Engineer: The target is a KilA-N domain-containing protein from Halodesulfovibrio sp.

Target sequence: MKRQVELTFNGITALIESDDEGFFNLKDIWKSFKLPDSKRPQNWRDEMRRVLENDAKLRHYGKGRNSKLLADEDAVYAYAGWVQPEFAF

Starting nanobody, numbered sequentially: QVQLQESGGGLVQPGGSLRLSCSASGSTSGIFGMGWYRQALGKQRELVANIVNSRVIAYIDSVKGRFTISRDNAKNMVYLQMNSLKPEDTAVYFCNAEEEPDDDSNNSIDYWGQGTQVTVSS

Modelled complex:
């Protein structure tokens, strides 16, 4: 089922639509907010990221430039918190 | 390789509306995001709104609720409907398109239009 989240960062507010399974492409979020390279989803490597992957809330598909990091709603907010602590939902 | 052309700018009174259009031509298959930036006299260019992969729509807070971005992928068009215009919206508005290089880098390739003037004054 499709989901929507709304995030605000640095005076920008984005409405983000999931795929049909309720997963969001974190690269789209990174691009939409014009976040720096250091905040690319692939650079998110903390313990919270690993917990979310173990719970299937964050899923990695593909290789190289075609890879996707898909996140359910909880993992989207966790990514946002990693980007900047006050960015949390 | 991508050419962008804006239209729809003009002079309008406060509270009025304008609709900006941007057509993309050339090698457009790699474009994943399109948007609008603006630059007021003496200021730096700032994002206004963008749409990424037709799944993320973003606005700066000062235009949210007044401006609406939309995209027609079949026609390679992006639009900005601007309602409830205020004098502080006066700027040159630029269409932007983003293309990601094949090498999986974090650097997008940006294409820019020449800009269209929007002036909100009584």
């Amino acid at each position: 089922m499709k989901r929507q989240v709304e995030l605000t960062f640095n005076g920008i507010t984005a409405l983000i639509e999931s795929d049909d399974e309720g997963f969001f492409n974190l690269k789209d979020i990174w691009k939409s907010f014009k976040l720096p390279d250091s905040k690319r989803p692939q650079n998110w490597r903390d313990e919270m990221r690993r917990v979310l992957e173990n719970d299937a809330k964050l899923r990695h598909y593909g290789k190289g430039r075609n890879s996707k990091l898909l996140a359910d709603e909880d993992a989207v907010y966790a990514y946002a918190g990693w980007v900047q602590p006050e960015f949390a939902f | 390789q991508v050419q962008l052309q804006e239209s729809g700018g003009g002079l309008v009174q406060p509270g009025g509306s304008l609709r900006l259009s941007c057509s993309a031509s050339g090698s457009t298959s790699g474009i994943f995001g399109m948007g609008w930036y603006r630059q007021a006299l003496g200021k730096q260019r700032e994002l206004v709104a963008n749409i990424v992969n037709s799944r993320v729509i973003a606005y700066i807070d000062s235009v949210k609720g007044r401006f609406t971005i939309s995209r027609d992928n079949a026609k390679n068009m992006v639009y900005l409907q601007m309602n409830s215009l205020k004098p502080e919206d006066t700027a040159v508005y630029f269409c932007n398109a983003e293309e990601e290089p094949d090498d999986d880098s974090n650097n997008s390739i940006d294409y820019w239009g020449q800009g269209t003037q929007v002036t909100v004054s009584s």

All structures and binding outcomes here are computed, and none has been tested experimentally.

The first trial is Arg55Lys, in the binder's CDR2. Arg55 hydrogen-bonds to the backbone of target Glu17 and Ser18 and touches Asp19. Would the variant bind less well than its parent, the starting design?

Analyst: No, it is predicted to bind about as well, so the parent stays. Lysine keeps those bonds and trades the Asp19 contact for a salt bridge to Glu17, apparently an even exchange.

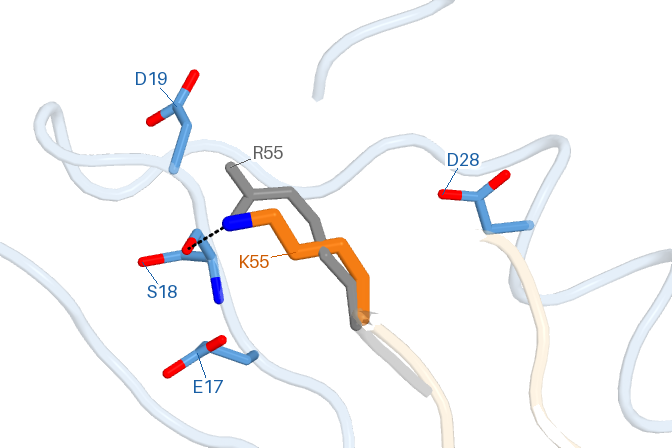
Arg55Lys near target Glu17, Ser18 and Asp19, with the old side chain gray, the new one orange and target residues blue. Only one of the repeated predictions is pictured each time, with dashes for its possible hydrogen bonds; the description keeps to bonds found in a majority of the models.

Engineer: In CDR3, Glu100 forms a salt bridge with target Lys27. Is binding up, down or flat after Glu100Tyr?

Analyst: Flat in the prediction, and Glu100 stays. Tyrosine rests against target Lys31, which may offset the lost bridge.

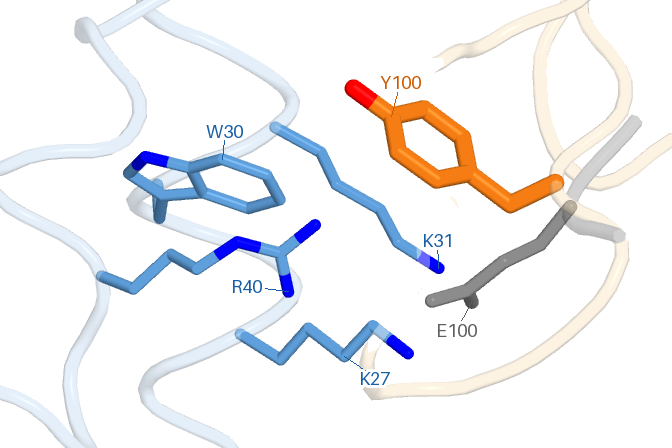
Glu100Tyr near target Lys27 and Lys31.

Engineer: Asn106, also in CDR3, hydrogen-bonds to target Asp37 and touches Arg40. Is Asn106Asp a help, a hindrance or neither?

Analyst: Neither, as modelled, so it is dropped. Aspartate bridges to Arg40 but sits near the negative Asp37, and attraction and repulsion may cancel.

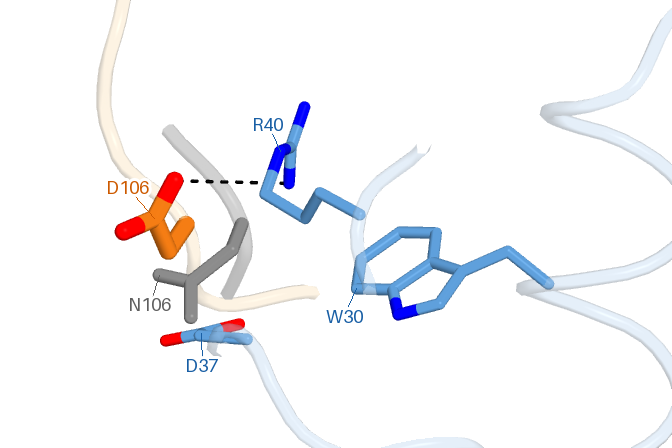
Asn106Asp near target Asp37 and Arg40.

Engineer: Back to Arg55, which lies along target Glu17 to Asp19. State whether Arg55Tyr is favourable or unfavourable.

Analyst: Unfavourable for predicted binding, so arginine stays. Tyrosine leans on Glu17 and keeps that backbone bond, but loses Ser18 and Asp19. Its stiff, bulky ring may fit poorly here.

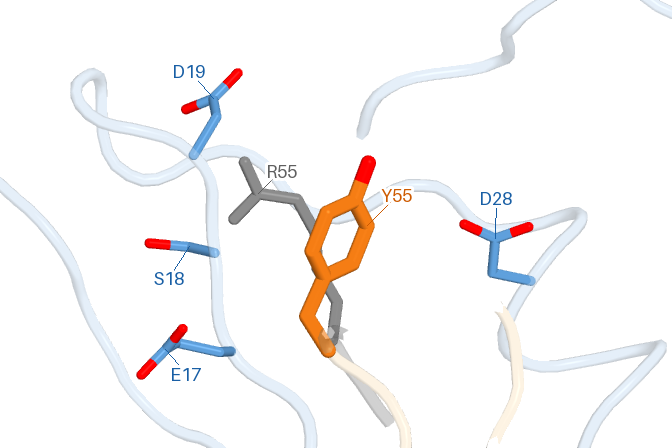
Arg55Tyr near target Glu17, Ser18 and Asp19.

Engineer: Asp104 in CDR3 touches target Gly64, and its backbone bonds to target Arg40. How would Asp104Glu change engagement?

Analyst: Computed engagement is unchanged, as is the parent. The longer glutamate only grazes Arg40, while binder Phe32 and Leu47 gain contacts that might compensate.

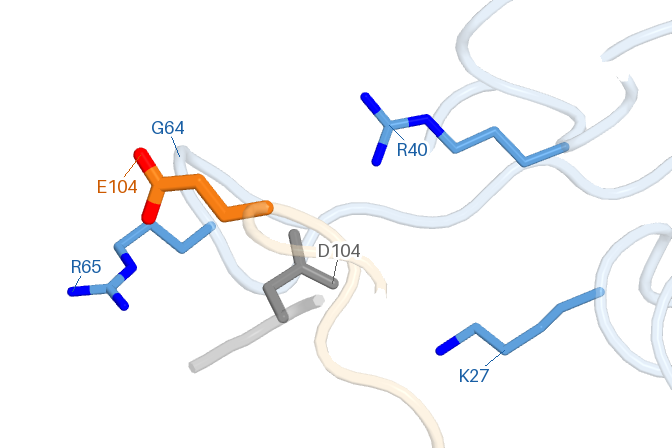
Asp104Glu near target Arg40 and Gly64.

Engineer: Pro101 in CDR3 has no lasting contact with the target. Would Pro101Val bind less well than the parent?

Analyst: No, it is predicted to bind better, and it becomes the parent. Valine makes no steady contact either. Elsewhere, binder Arg55 gains a salt bridge to target Glu17, and binder Asn106 stops resting on target Asp37. Removing proline's backbone constraint may let the loop settle differently, but the contacts give no clear explanation.

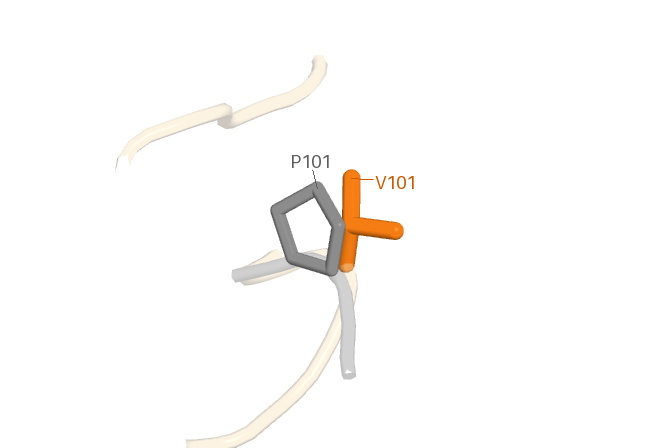
Pro101Val, with no target residue close enough to draw.

Engineer: In this parent, Asp104 rests against target Arg65. Up, down or flat after Asp104Asn?

Analyst: Predicted binding is flat, and aspartate stays. Asparagine still touches Arg65, and its backbone bonds to target Arg40. The negative charge seems dispensable despite these basic neighbours.

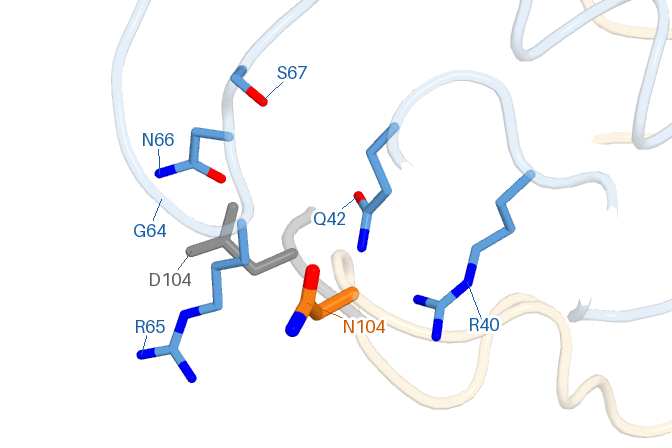
Asp104Asn near target Arg40 and Arg65.

Engineer: Ala58 in CDR2 touches Ala14 on a target strand. What is your verdict on Ala58Leu?

Analyst: A predicted help, carried forward alongside Val101. Leucine reaches target Ile12 and the helix residue Ser32 as well as Ala14, probably filling a largely nonpolar space that alanine leaves open. CDR3 also gains contacts, while binder Asn50 loses its bond to target Ser32 and Arg55 its salt bridge.

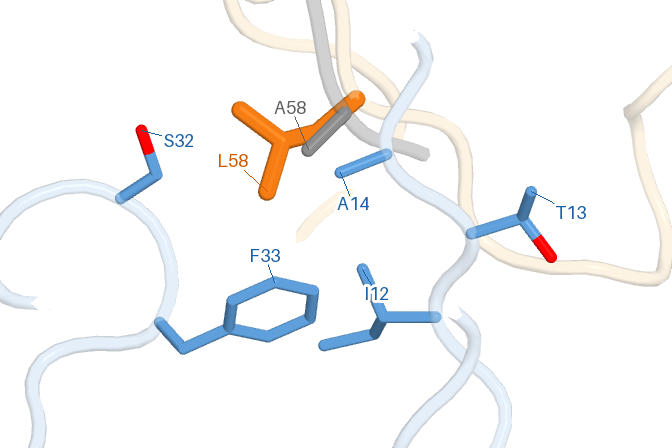
Ala58Leu near target Ile12, Ala14 and Ser32.

Engineer: Arg55 now holds only the backbone of target Glu17 and Ser18. Is Arg55Lys favourable or unfavourable in this parent?

Analyst: Neither; the prediction looks neutral, so arginine stays. Lysine preserves both bonds and lies near the like-charged target Lys2. The two long, basic side chains seem interchangeable.

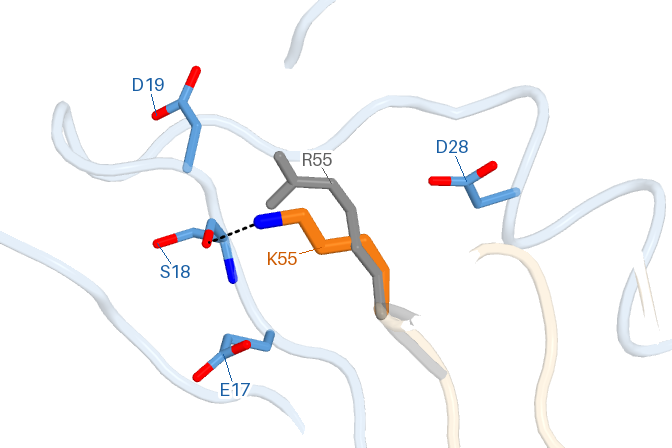
Arg55Lys near target Glu17 and Ser18.

Engineer: Leu58 sits against target Ile12, Ala14 and Ser32. How would Leu58Asn change engagement?

Analyst: It greatly weakens predicted engagement, and leucine stays. Asparagine still touches Ile12 and Ala14, and even hydrogen-bonds to Ser32. The two side chains are similar in size, so polarity is the likely cause: burying an amide against nonpolar groups strips away its water, a cost the new bond may not repay.

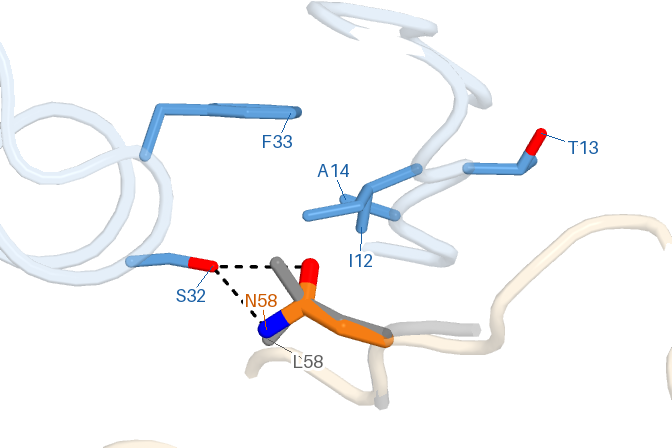
Leu58Asn near target Ile12, Ala14 and Ser32.

Engineer: Asn107 in CDR3 makes no steady target contact. Would Asn107Arg bind less well than the parent?

Analyst: No, about as well in the model, and it is not kept. Arginine finds no partner either. Neighbouring binder residues exchange bonds to target Trp30 and Asp37 for bonds to Lys27 and Lys31, suggesting the loop has comparable ways to sit.

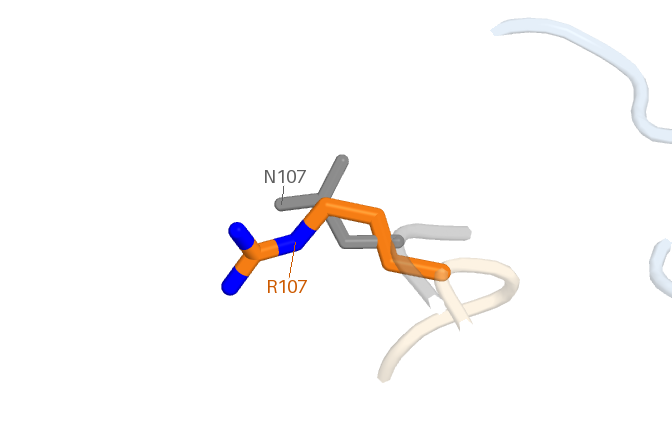
Asn107Arg, with no target residue close enough to draw.

Engineer: Asn106 now hydrogen-bonds with target Trp30, Leu35 and Asp37, and touches Lys34. Up, down or flat after Asn106Arg?

Analyst: Flat, by prediction, so asparagine stays. Arginine gives up that network and lies against the like-charged target Arg40. The contacts don't explain why this costs so little.

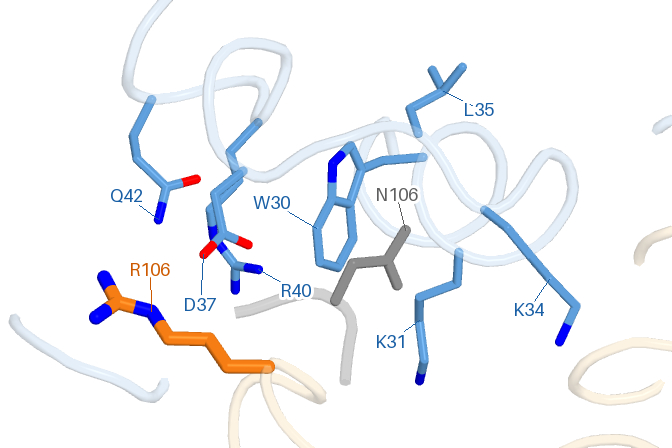
Asn106Arg near target Trp30, Lys34, Leu35, Asp37 and Arg40.

Engineer: Asp104 currently bonds to target Arg40 through its backbone. With Leu58 in place, is Asp104Asn a help or a hindrance?

Analyst: Neither is predicted, and the parent stands. Asparagine merely brushes target Asp37 and Arg40, so that bond seems to matter little.

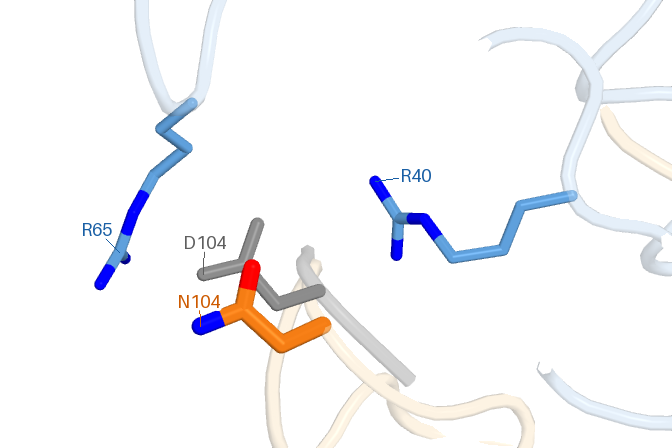
Asp104Asn near target Arg40 and Arg65.

Engineer: Tyr59 in CDR2 pairs backbone to backbone with target Thr13. State whether Tyr59Phe is favourable or unfavourable.

Analyst: It looks neutral in the model, and tyrosine stays. Phenylalanine keeps the pairing and touches target Leu15, while binder Lys64 loses contact with Thr13. The hydroxyl appears unnecessary.

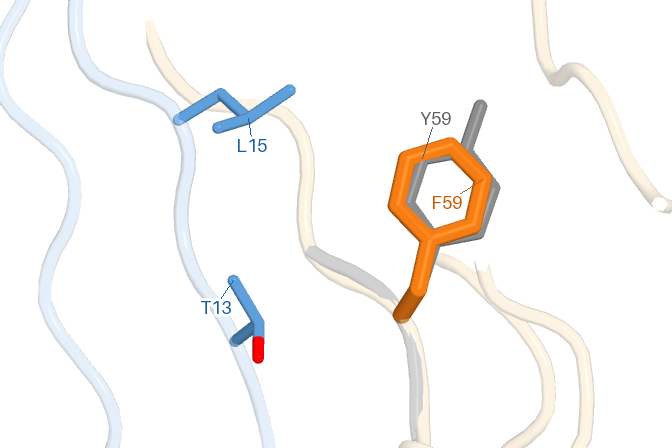
Tyr59Phe near target Thr13 and Leu15.

Engineer: Asn53 in CDR2 hydrogen-bonds to Asp28 on the target helix. How would Asn53Pro change engagement?

Analyst: It weakens computed engagement, so it is dropped. Proline makes no steady contact, binder Val52 comes away from target Ser32, and binder Asn106 loses bonds too. Proline cannot donate a hydrogen bond and also restricts the backbone; either could be responsible.

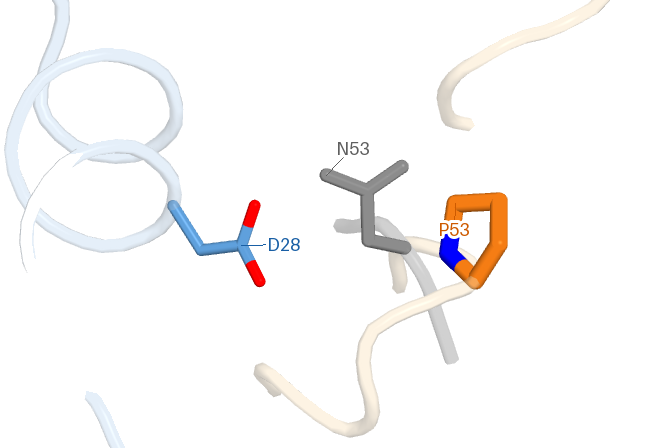
Asn53Pro near target Asp28.

Engineer: Arg55 still bonds to the backbone of target Glu17 and Ser18. Would Arg55Val bind less well than the parent?

Analyst: No, it is expected to bind about as well, and arginine stays. Valine keeps the Glu17 backbone bond, loses Ser18 and touches target Asp28. Neither positive charge nor the Ser18 bond seems essential. That points to shape as tyrosine's problem, though that trial has a different parent.

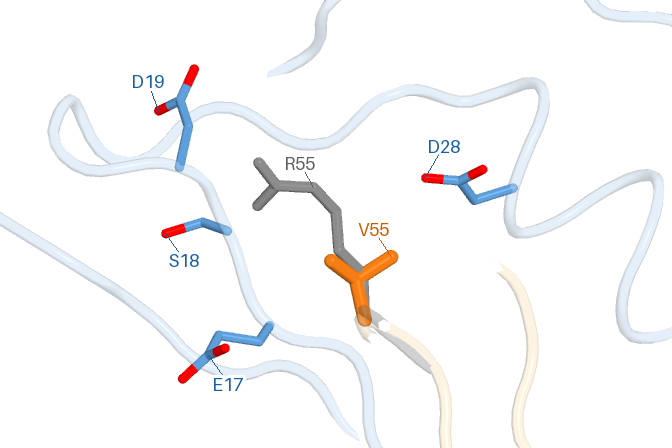
Arg55Val near target Glu17, Ser18 and Asp28.

Engineer: Glu98 in CDR3 forms a salt bridge with target Lys34. Up, down or flat after Glu98Ala?

Analyst: Flat, as computed, and the parent is unchanged. Alanine loses the contact, while binder Arg55 regains its bridge to target Glu17. That may compensate, or the Lys34 bridge may simply be worth little.

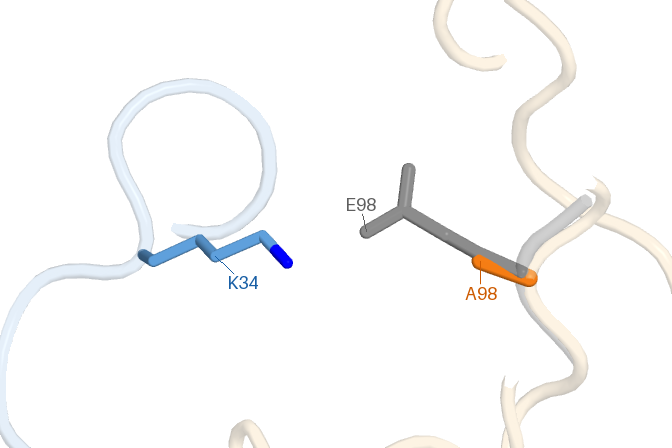
Glu98Ala near target Lys34.

Engineer: Ser54 in CDR2 only grazes target Glu17. Your verdict on Ser54Glu?

Analyst: No predicted help or hindrance, so serine stays. Glutamate has no steady target contact and probably faces solvent, where its charge matters little.

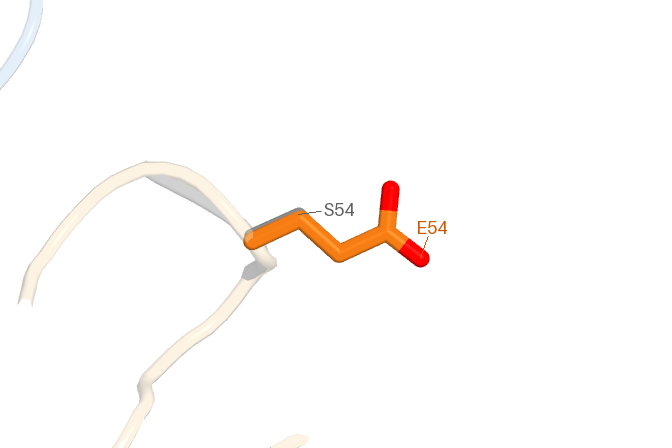
Ser54Glu, with no target residue close enough to draw.

Engineer: The binder's Phe32, in CDR1, rests against target Lys31. Is Phe32Tyr favourable or unfavourable?

Analyst: Neither; predicted binding holds level, and phenylalanine stays. Tyrosine makes no lasting contact, suggesting the Lys31 contact is a minor one.

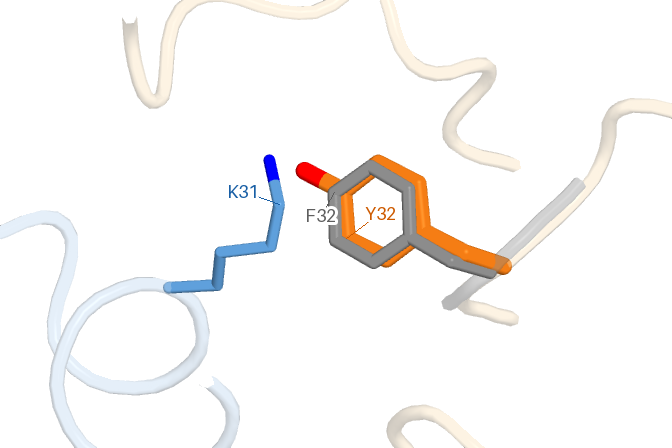
Phe32Tyr near target Lys31.

Engineer: Which design is best overall?

Analyst: The one carrying Pro101Val and Ala58Leu. It is predicted to bind far better than the starting nanobody, with a confidently modelled interface.

Final sequence: QVQLQESGGGLVQPGGSLRLSCSASGSTSGIFGMGWYRQALGKQRELVANIVNSRVILYIDSVKGRFTISRDNAKNMVYLQMNSLKPEDTAVYFCNAEEEVDDDSNNSIDYWGQGTQVTVSS

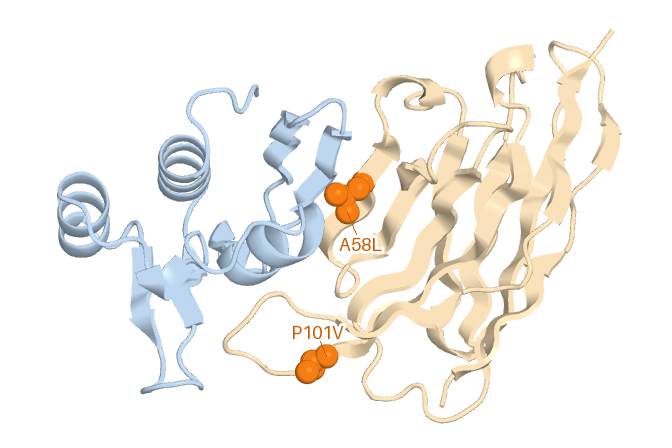
The final complex, with the target pale blue, the binder pale orange and the substituted Leu58 and Val101 side chains as orange spheres.

Engineer: What does this target want from a binder?

Analyst: The predictions favour a binder that pairs with the target's exposed strand. The backbones of binder Arg55, Ile57, Tyr59 and Asp61 bond to target Glu17, Leu15, Thr13 and Gly11, respectively. Beside that pairing, the clearest preference is a sizeable hydrophobic side chain at binder position 58, with leucine spanning target Ile12, Ala14 and Ser32. They also favour keeping Asn53 opposite target Asp28, and valine over proline at binder position 101, probably for an indirect effect on CDR3.

Binder position 55 accepts arginine, lysine or valine, and position 59 takes tyrosine or phenylalanine. CDR3 meets the target's lysines and arginines, but no single charge change tried at binder positions 98, 100, 104, 106 or 107 shifts predicted binding appreciably, so an extra salt bridge is no guarantee of gain. The models disfavour tyrosine at 55, proline at 53 and, most strongly, polar asparagine in place of Leu58.